The surface this binder covered had two parts: a helix lined with leucines, valine and lysines, and a neighbouring patch of strands and loops rich in acidic side chains. It belonged to a DUF3006 domain-containing protein from Bacillales.

Target sequence: MRTMTKGQRYTLDRIDDGFYVFLYYENEQKELVIPVTELSAELTEGDVVELFIEDAHYKVRILQEETKDLQKKVENLLEKLKNKK

Starting binder, a 78-residue minibinder: MDEDAKELIKILKKNRVFRRRFREFLEIFFSEKEVDDIFKQIDKGNVEKLLDALKYILENERKSELDKFIKKFAKRVN

Predicted structure:
């Protein structure tokens, strides 16, 4: 169903012994493990990304808005809870 | 009852990265067994247990530690 120009969304869970461990965005029970040497990108845990597979190579794009939306939502919730009696 | 706490529980149940970071934060103040119980109750939707844990932290360790966690979690590349 996907075209070659549209990737699946993932969240970077951790970097483990030279491997990126991604979680499927829609189902974080599923993992995708990729050697760090197969991606030419600088990623931070919690980044929401799109991954593309082109000719057996991985390409990655960081989804800045999705990444920031969660961070802001959590910040707002915790600030509200901090100030409750 | 507390809509902000309910929403935080939804995020803690769904988002594994935040869940791990929040567990690490709680482990500063509680034993591993206590944190396990807190998360068991969170998974059951127990808002009161979450709020009790946060109140304990604010009373005993200064709100500066919670402020640090909020800033650390929110502090990503802008």
């Amino acid at each position: 169903m996907r075209t070659m120009t549209k990737g699946q969304r993932y969240t970077l869970d951790r970097i483990d012994d030279g491997f990126y461990v991604f979680l499927y965005y829609e189902n974080e029970q599923k993992e995708l493990v990729i050697p760090v040497t197969e991606l030419s990108a600088e990623l931070t845990e919690g980044d929401v990304v799109e991954l593309f597979i082109e000719d057996a190579h991985y390409k990655v794009r960081i989804l800045q808005e999705e990444t920031k939306d969660l961070q802001k939502k959590v910040e707002n919730l915790l600030e509200k809870l901090k100030n409750k009696k | 009852m507390d809509e902000d706490a309910k929403e935080l529980i939804k995020i803690l149940k769904k988002n594994r990265v935040f869940r791990r970071r929040f567990r690490e934060f709680l482990e500063i103040f509680f034993s591993e067994k206590e944190v396990d119980d807190i998360f068991k109750q969170i998974d059951k939707g127990n808002v009161e247990k979450l709020l009790d844990a946060l109140k304990y932290i604010l009373e005993n360790e200064r709100k500066s530690e919670l402020d640090k966690f909020i800033k650390k979690f929110a502090k990503r590349v802008n």

The binder's first, fourth and fifth helices lay against the target helix, while its second reached the acidic patch. All structures and binding effects here were computed rather than measured, and may be mistaken. Each step mutated the working design, meaning the best binder so far.

The first step changed lysine 75 to glycine, in a binder loop with no steady hold on the target. Carrying this mutation, the binder was predicted to bind better, and it became the working design. Gly75 made no steady contact either, but neighbouring Arg76 gained a salt bridge to the target's Glu75, perhaps because glycine let the loop bend more freely.

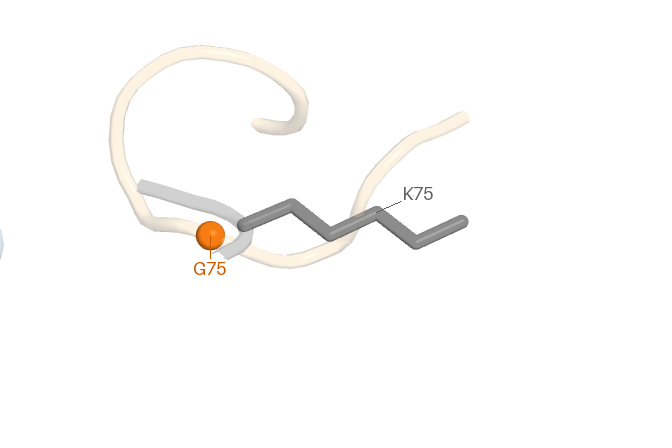
Lysine 75 to glycine, with no target residue near enough to draw; close-ups show old side chains in gray, new ones in orange and target residues in blue. In every panel, a dashed line is a polar contact in that particular model; the text counts only contacts that most of the models share.

Next came phenylalanine 18 to methionine and arginine 21 to leucine, both in the second helix. Phe18 had rested on target Val74, and Arg21 had paired with target Glu45. In the model, the pair appeared to compromise binding and was dropped. The binder shifted, Met18 lay against target Gly46 and Leu70, and Leu21 could only graze Glu45. Losing either the ring or the charge could have been responsible.

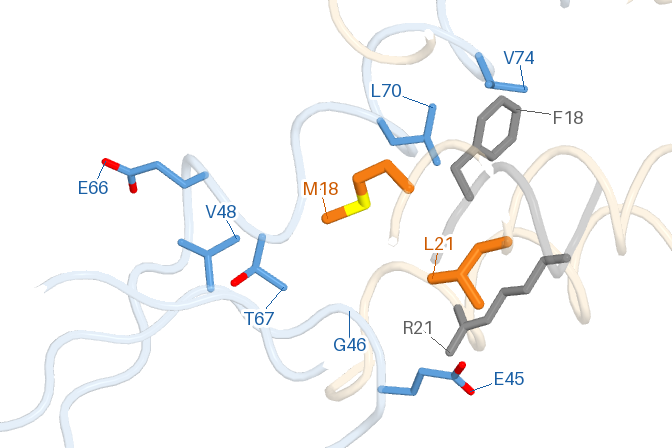
Phenylalanine 18 to methionine and arginine 21 to leucine, near target Glu45, Gly46, Leu70 and Val74.

Step three combined isoleucine 11 to alanine with arginine 20 to isoleucine. Ile11 had leaned on target Lys73 and Val74, while Arg20 bridged target Asp13 and Glu45. The predicted outcome was a badly destabilized complex, and both were discarded. No reliable binding arrangement emerged, possibly because hydrophobic packing and charge pairing were removed together.

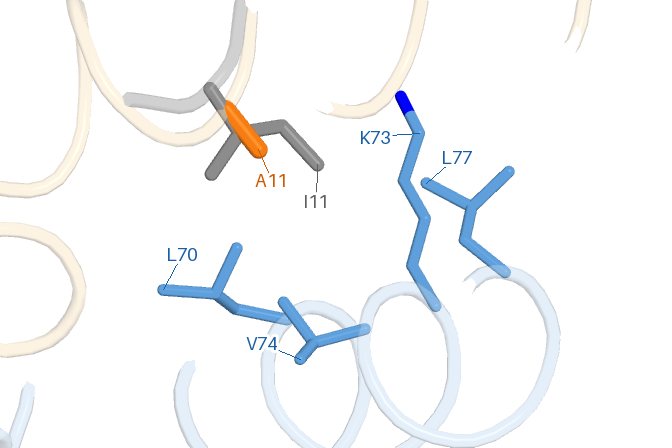
Isoleucine 11 to alanine, beside target Leu70, Lys73, Val74 and Leu77.

Phenylalanine 18 to leucine was then tried alone, replacing the ring on target Val74. With this mutation, affinity was expected to fall sharply, so Phe18 stayed. Leu18 touched target Leu70 instead, and the binder's Arg21, Phe69 and Phe73 each lost an interaction. Hydrophobicity alone apparently could not replace a large, flat ring.

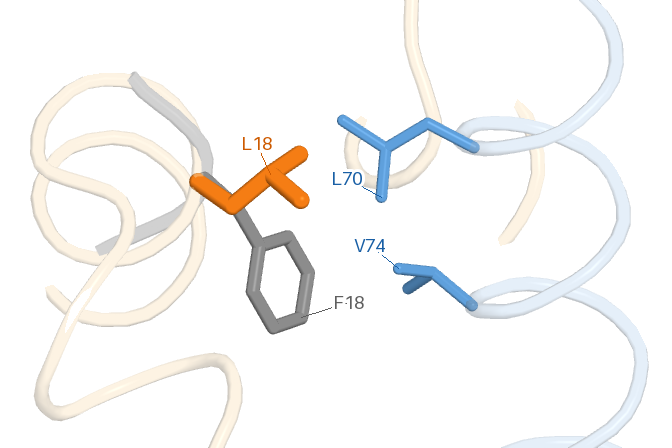
Phenylalanine 18 to leucine, with target Leu70 and Val74.

Step five joined phenylalanine 18 to leucine with arginine 20 to glutamate and arginine 76 to leucine. The old side chains had met target Val74, the Asp13 and Glu45 pair, and Glu75, respectively. This binder was predicted to bind far more weakly and was set aside. The model could not place it with confidence. Leu18 had already been costly, and Glu20 would probably repel the acidic patch.

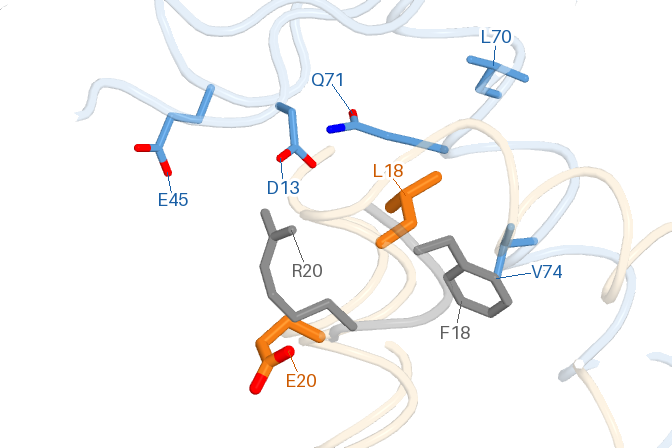
Arginine 20 to glutamate and phenylalanine 18 to leucine, near target Asp13, Glu45, Leu70 and Val74.

Asparagine 15 to histidine, arginine 21 to leucine and leucine 58 to valine followed. On the target, Asn15 had brushed Glu28 and Leu70, Arg21 had paired with Glu45, and Leu58 had touched Lys82. The trio appeared to weaken modelled binding and was not kept. His15 settled on Leu70 and Val58 still reached Lys82, leaving Arg21's lost salt bridge as the likeliest cause.

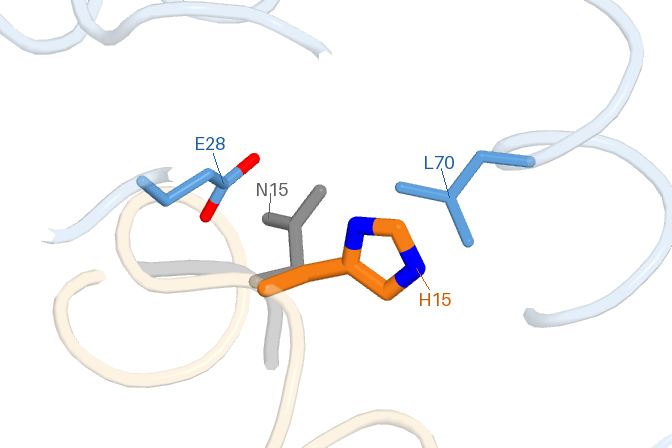
Asparagine 15 to histidine, beside target Glu28 and Leu70.

Step seven made arginine 16 to lysine, arginine 20 to methionine and leucine 54 to lysine. Arg16 had gripped target Leu23, Glu28 and Glu31, Arg20 had held target Asp13 and Glu45, and Leu54 had covered target Leu81. The computed result was a severely destabilized complex, so none survived. No credible docking remained, plausibly because the mutations disturbed the acidic patch while pushing a charge against a leucine.

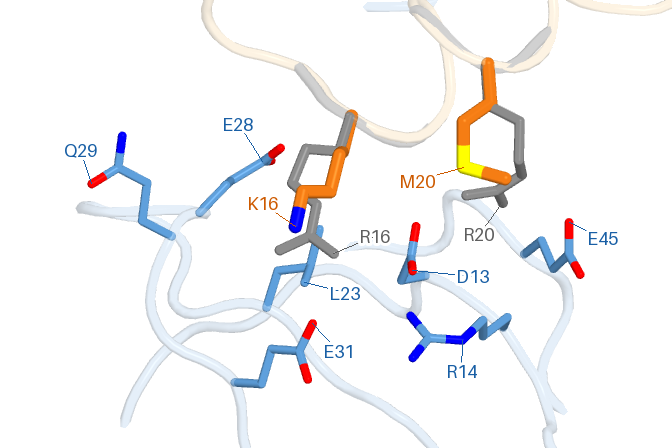
Arginine 16 to lysine and arginine 20 to methionine, facing target Asp13, Leu23, Glu28, Glu31 and Glu45.

Leucine 58 to isoleucine altered the fourth helix where it touched target Lys82. Affinity was predicted to stay put, and the working design kept its leucine. Ile58 made the same contact, suggesting that the lysine's hydrocarbon stem accepted either shape.

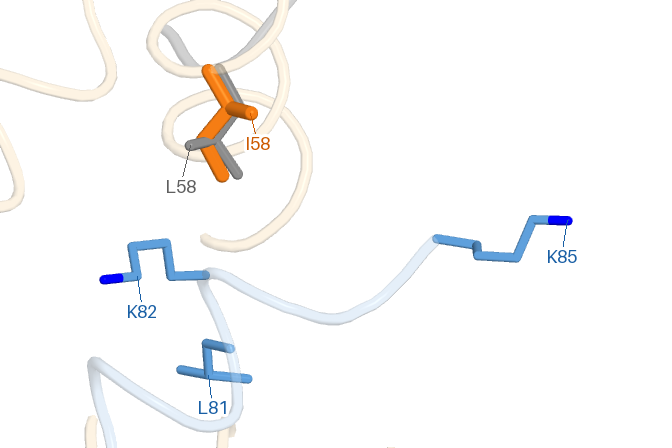
Leucine 58 to isoleucine, near target Leu81, Lys82 and Lys85.

Step nine brought aspartate 2 to valine, lysine 63 to histidine and phenylalanine 73 to threonine. On the target, Asp2 had paired with Lys84, Lys63 had touched Lys82, and Phe73 had covered Gln71 and Val74. Carrying these, the binder was much impaired in predicted binding and was rejected. It shifted position, and although His63 kept its contact, Val2 let go and Thr73 only skimmed the helix. Either loss may have mattered.

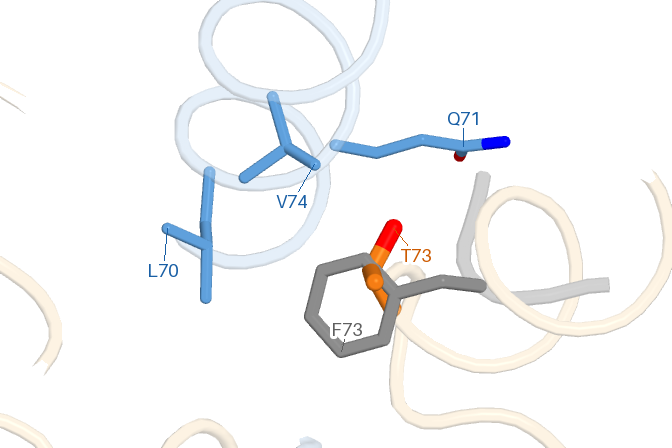
Phenylalanine 73 to threonine, with target Leu70, Gln71 and Val74.

Asparagine 15 to histidine returned alongside lysine 63 to glutamate. Asn15 had only grazed target Glu28 and Leu70, while Lys63 lay against target Lys82. By the calculation, these appeared to boost binding, and both entered the working design. His15 hydrogen-bonded to Glu28 and rested on Leu70. Glu63 had no steady contact, but may have relieved repulsion from Lys82. Their contributions could not be separated.

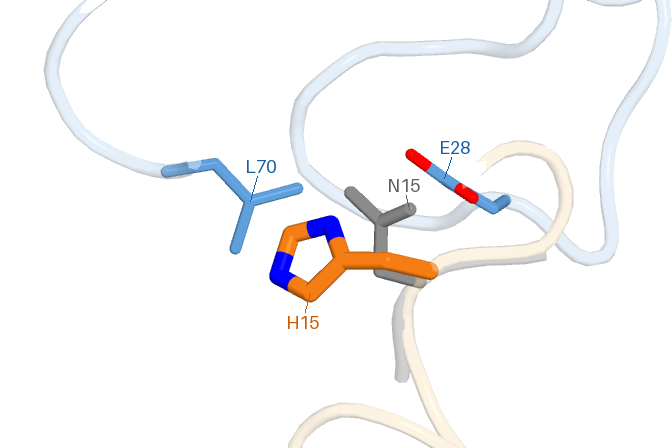
Asparagine 15 to histidine, near target Glu28 and Leu70.

Step eleven paired arginine 16 to proline with isoleucine 70 to phenylalanine. Arg16 had held target Leu23, Glu28 and Glu31, and Ile70 had nestled among target Glu75, Leu78 and Glu79. The predicted effect was strong destabilization, and neither was retained. The binder found no dependable placement. Proline lacks both arginine's charge and a backbone hydrogen to donate, and Phe70 may have been too bulky.

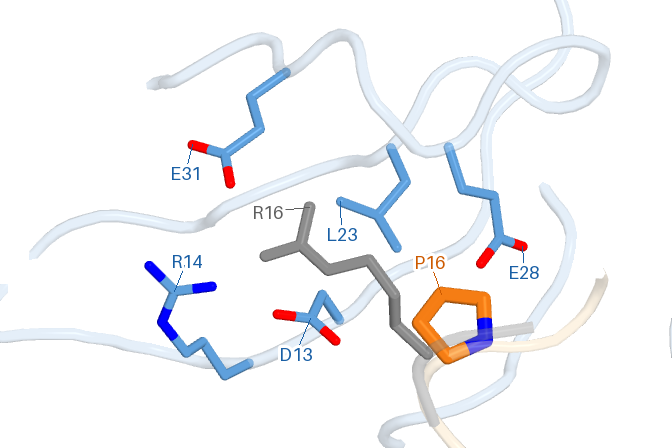
Arginine 16 to proline, among target Arg14, Leu23, Glu28 and Glu31.

Arginine 16 to lysine, by itself, preserved the charge at the position that paired with target Glu31. Affinity was expected to decrease, so arginine stayed. Lys16 still touched target Leu23 and hydrogen-bonded to target Glu28, but the Glu31 bridge vanished, as did His15's bond to Glu28. Arginine's longer reach and broad tip probably mattered.

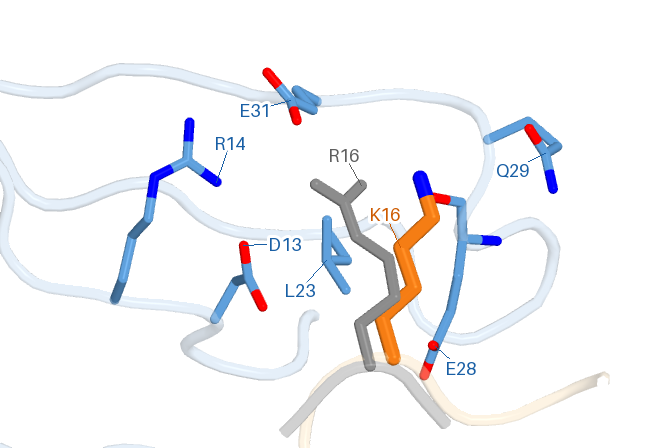
Arginine 16 to lysine, with target Leu23, Glu28 and Glu31.

Step thirteen made aspartate 2 to tyrosine, glutamate 7 to alanine and arginine 20 to lysine. On the target, Asp2 now just brushed Leu81, Glu7 lay on Leu77, and Arg20 bridged Asp13 and Glu45. This variant was modelled as a far poorer binder and was abandoned. Its placement was uncertain. Lysine may have struggled to span both acids, though the other mutations could share the blame.

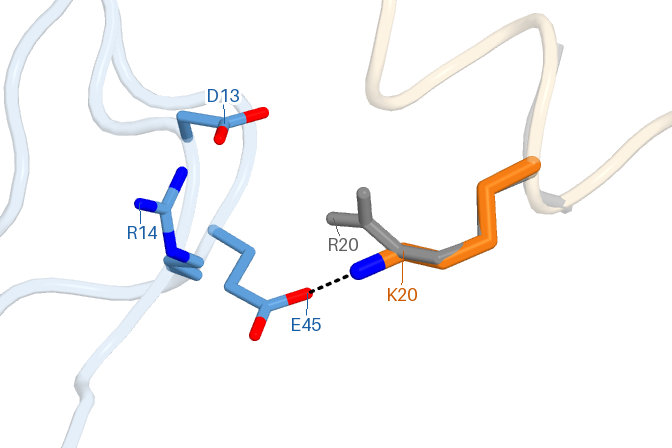
Arginine 20 to lysine, near target Asp13, Arg14 and Glu45.

Leucine 58 to phenylalanine and phenylalanine 69 to leucine changed side chains resting on target Lys82 and Leu78, respectively. In the prediction, the pair appeared neutral and was not adopted. Phe58 extended to target Leu81 while Leu69 lost touch, so gains and losses may have cancelled.

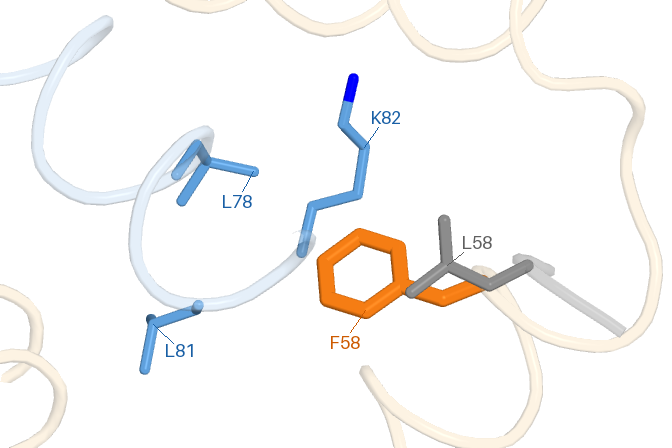
Leucine 58 to phenylalanine, beside target Leu78, Leu81 and Lys82.

Step fifteen tried valine 17 to asparagine and phenylalanine 69 to tyrosine. Val17 had sat against target Asp13 and Gly46, and Phe69 against target Leu78. The complex was computed to be far less stable, and both were dropped. Asn17 hydrogen-bonded to Asp13 but left Gly46, Tyr69 disengaged, and binder Phe73 lost packing. The new bonds apparently did not repay the lost nonpolar contact.

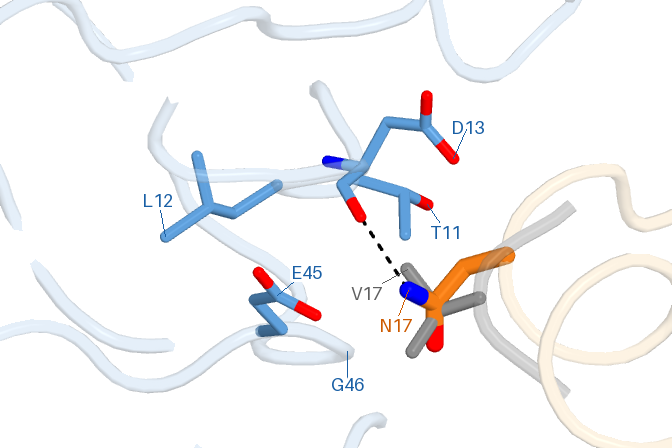
Valine 17 to asparagine, near target Asp13, Glu45 and Gly46.

Then came phenylalanine 18 to tyrosine, leucine 58 to valine and phenylalanine 73 to valine. On the target, Phe18 had touched Val74, Leu58 had met Lys82, and Phe73 had covered Leu70, Gln71 and Val74. With these mutations, affinity was predicted to rise, and all three joined the working design. Tyr18 spanned Leu70 and Val74, Val58 kept Lys82, and Val73 moved to Leu78, although His15 lost its bond to target Glu28. Keeping a ring at 18 beside a smaller hydrophobe at 73 may have improved the fit, but none was tested alone.

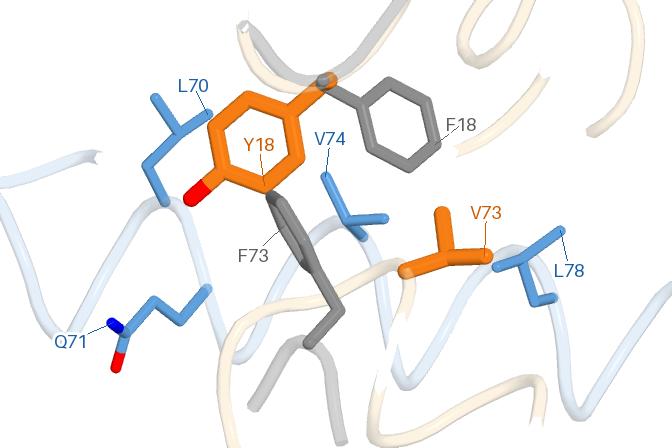
Phenylalanine 73 to valine and phenylalanine 18 to tyrosine, with target Leu70, Gln71, Val74 and Leu78.

Methionine 1 to aspartate changed the binder's tip, which had no lasting target contact. Carrying it, the binder was predicted to bind less well, so methionine remained. Asp1 touched target Lys84, but the binder's Asp4 lost its salt bridge there, suggesting that the newcomer disrupted an existing pairing.

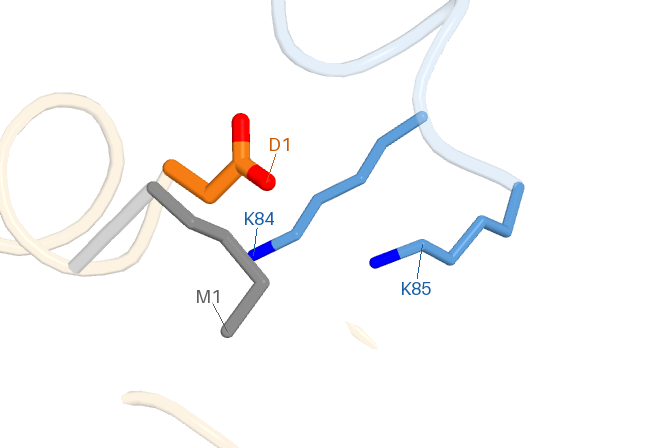
Methionine 1 to aspartate, near target Lys84 and Lys85.

Step eighteen made glycine 75 to lysine and asparagine 78 to glutamine. Gly75's backbone had by now bonded to target Gln71, while Asn78 had no steady partner. The pair appeared to compromise computed binding severely and was discarded. Lys75 only brushed Gln71 and Gln78 stayed unengaged. Together with the first step, this suggested that the loop favored glycine.

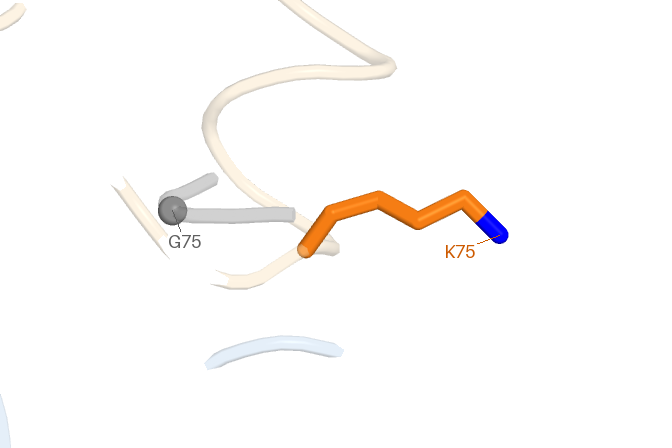
Glycine 75 to lysine, with no target residue close enough to show.

Leucine 8 to asparagine replaced a first-helix side chain nestled against target Leu78 and Leu81. The predicted outcome was a greatly destabilized complex, and leucine was kept. Asn8 touched target Leu77 instead, and the binder's Asp4 lost its packing on the helix. A polar amide probably suited this greasy surface poorly.

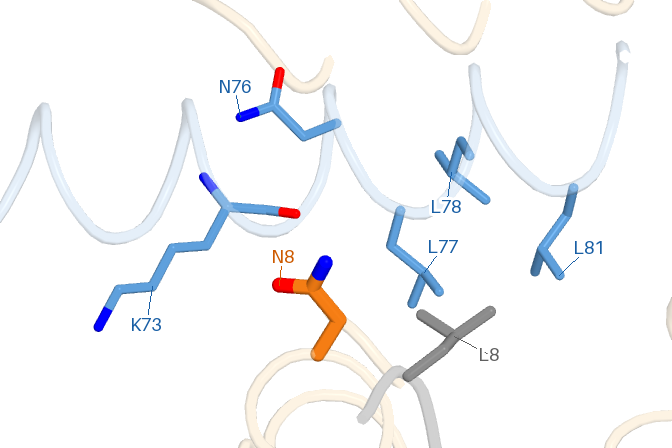
Leucine 8 to asparagine, among target Leu77, Leu78 and Leu81.

The best design overall came from step sixteen. It carried His15, Tyr18, Val58, Glu63, Val73 and Gly75, and was predicted to bind far better than the start. In its confidently modelled interface, Glu63 now formed a salt bridge with target Lys82.

Final sequence: MDEDAKELIKILKKHRVYRRRFREFLEIFFSEKEVDDIFKQIDKGNVEKLLDALKYIVENERESELDKFIKKVAGRVN

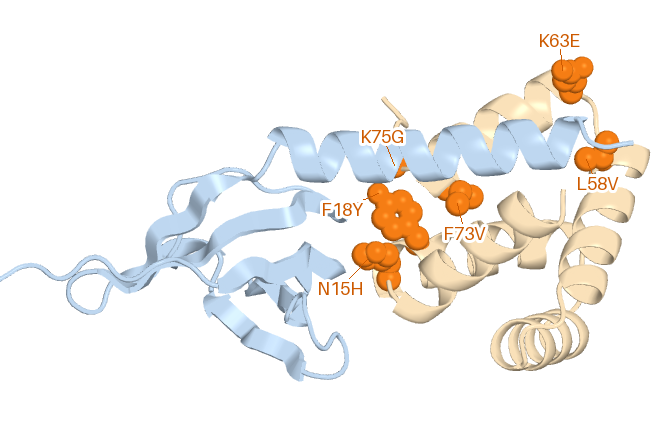
The final complex, with the target in pale blue, the binder in pale orange and side chains that differ from the start as orange spheres.

Against the target helix, the predictions favor hydrophobic side chains: leucine at binder position 8, an aromatic ring at 18, and the supporting packing of Ile11, Leu54, Ile70 and Val73. Position 58 tolerated several hydrophobic shapes. The binder's Asp4, Glu7, Glu63 and Asp67 complemented the surrounding target lysines, and its closing loop did best with glycine at 75.

At the acidic patch, they favor arginine at binder positions 16, 20 and 21, with Val17 and His15 alongside, although only Arg16 among these was tested alone. They argue against trading those arginines away, even for lysine, and against a polar residue at 8, a nonaromatic one at 18 or an extra acid at position 1.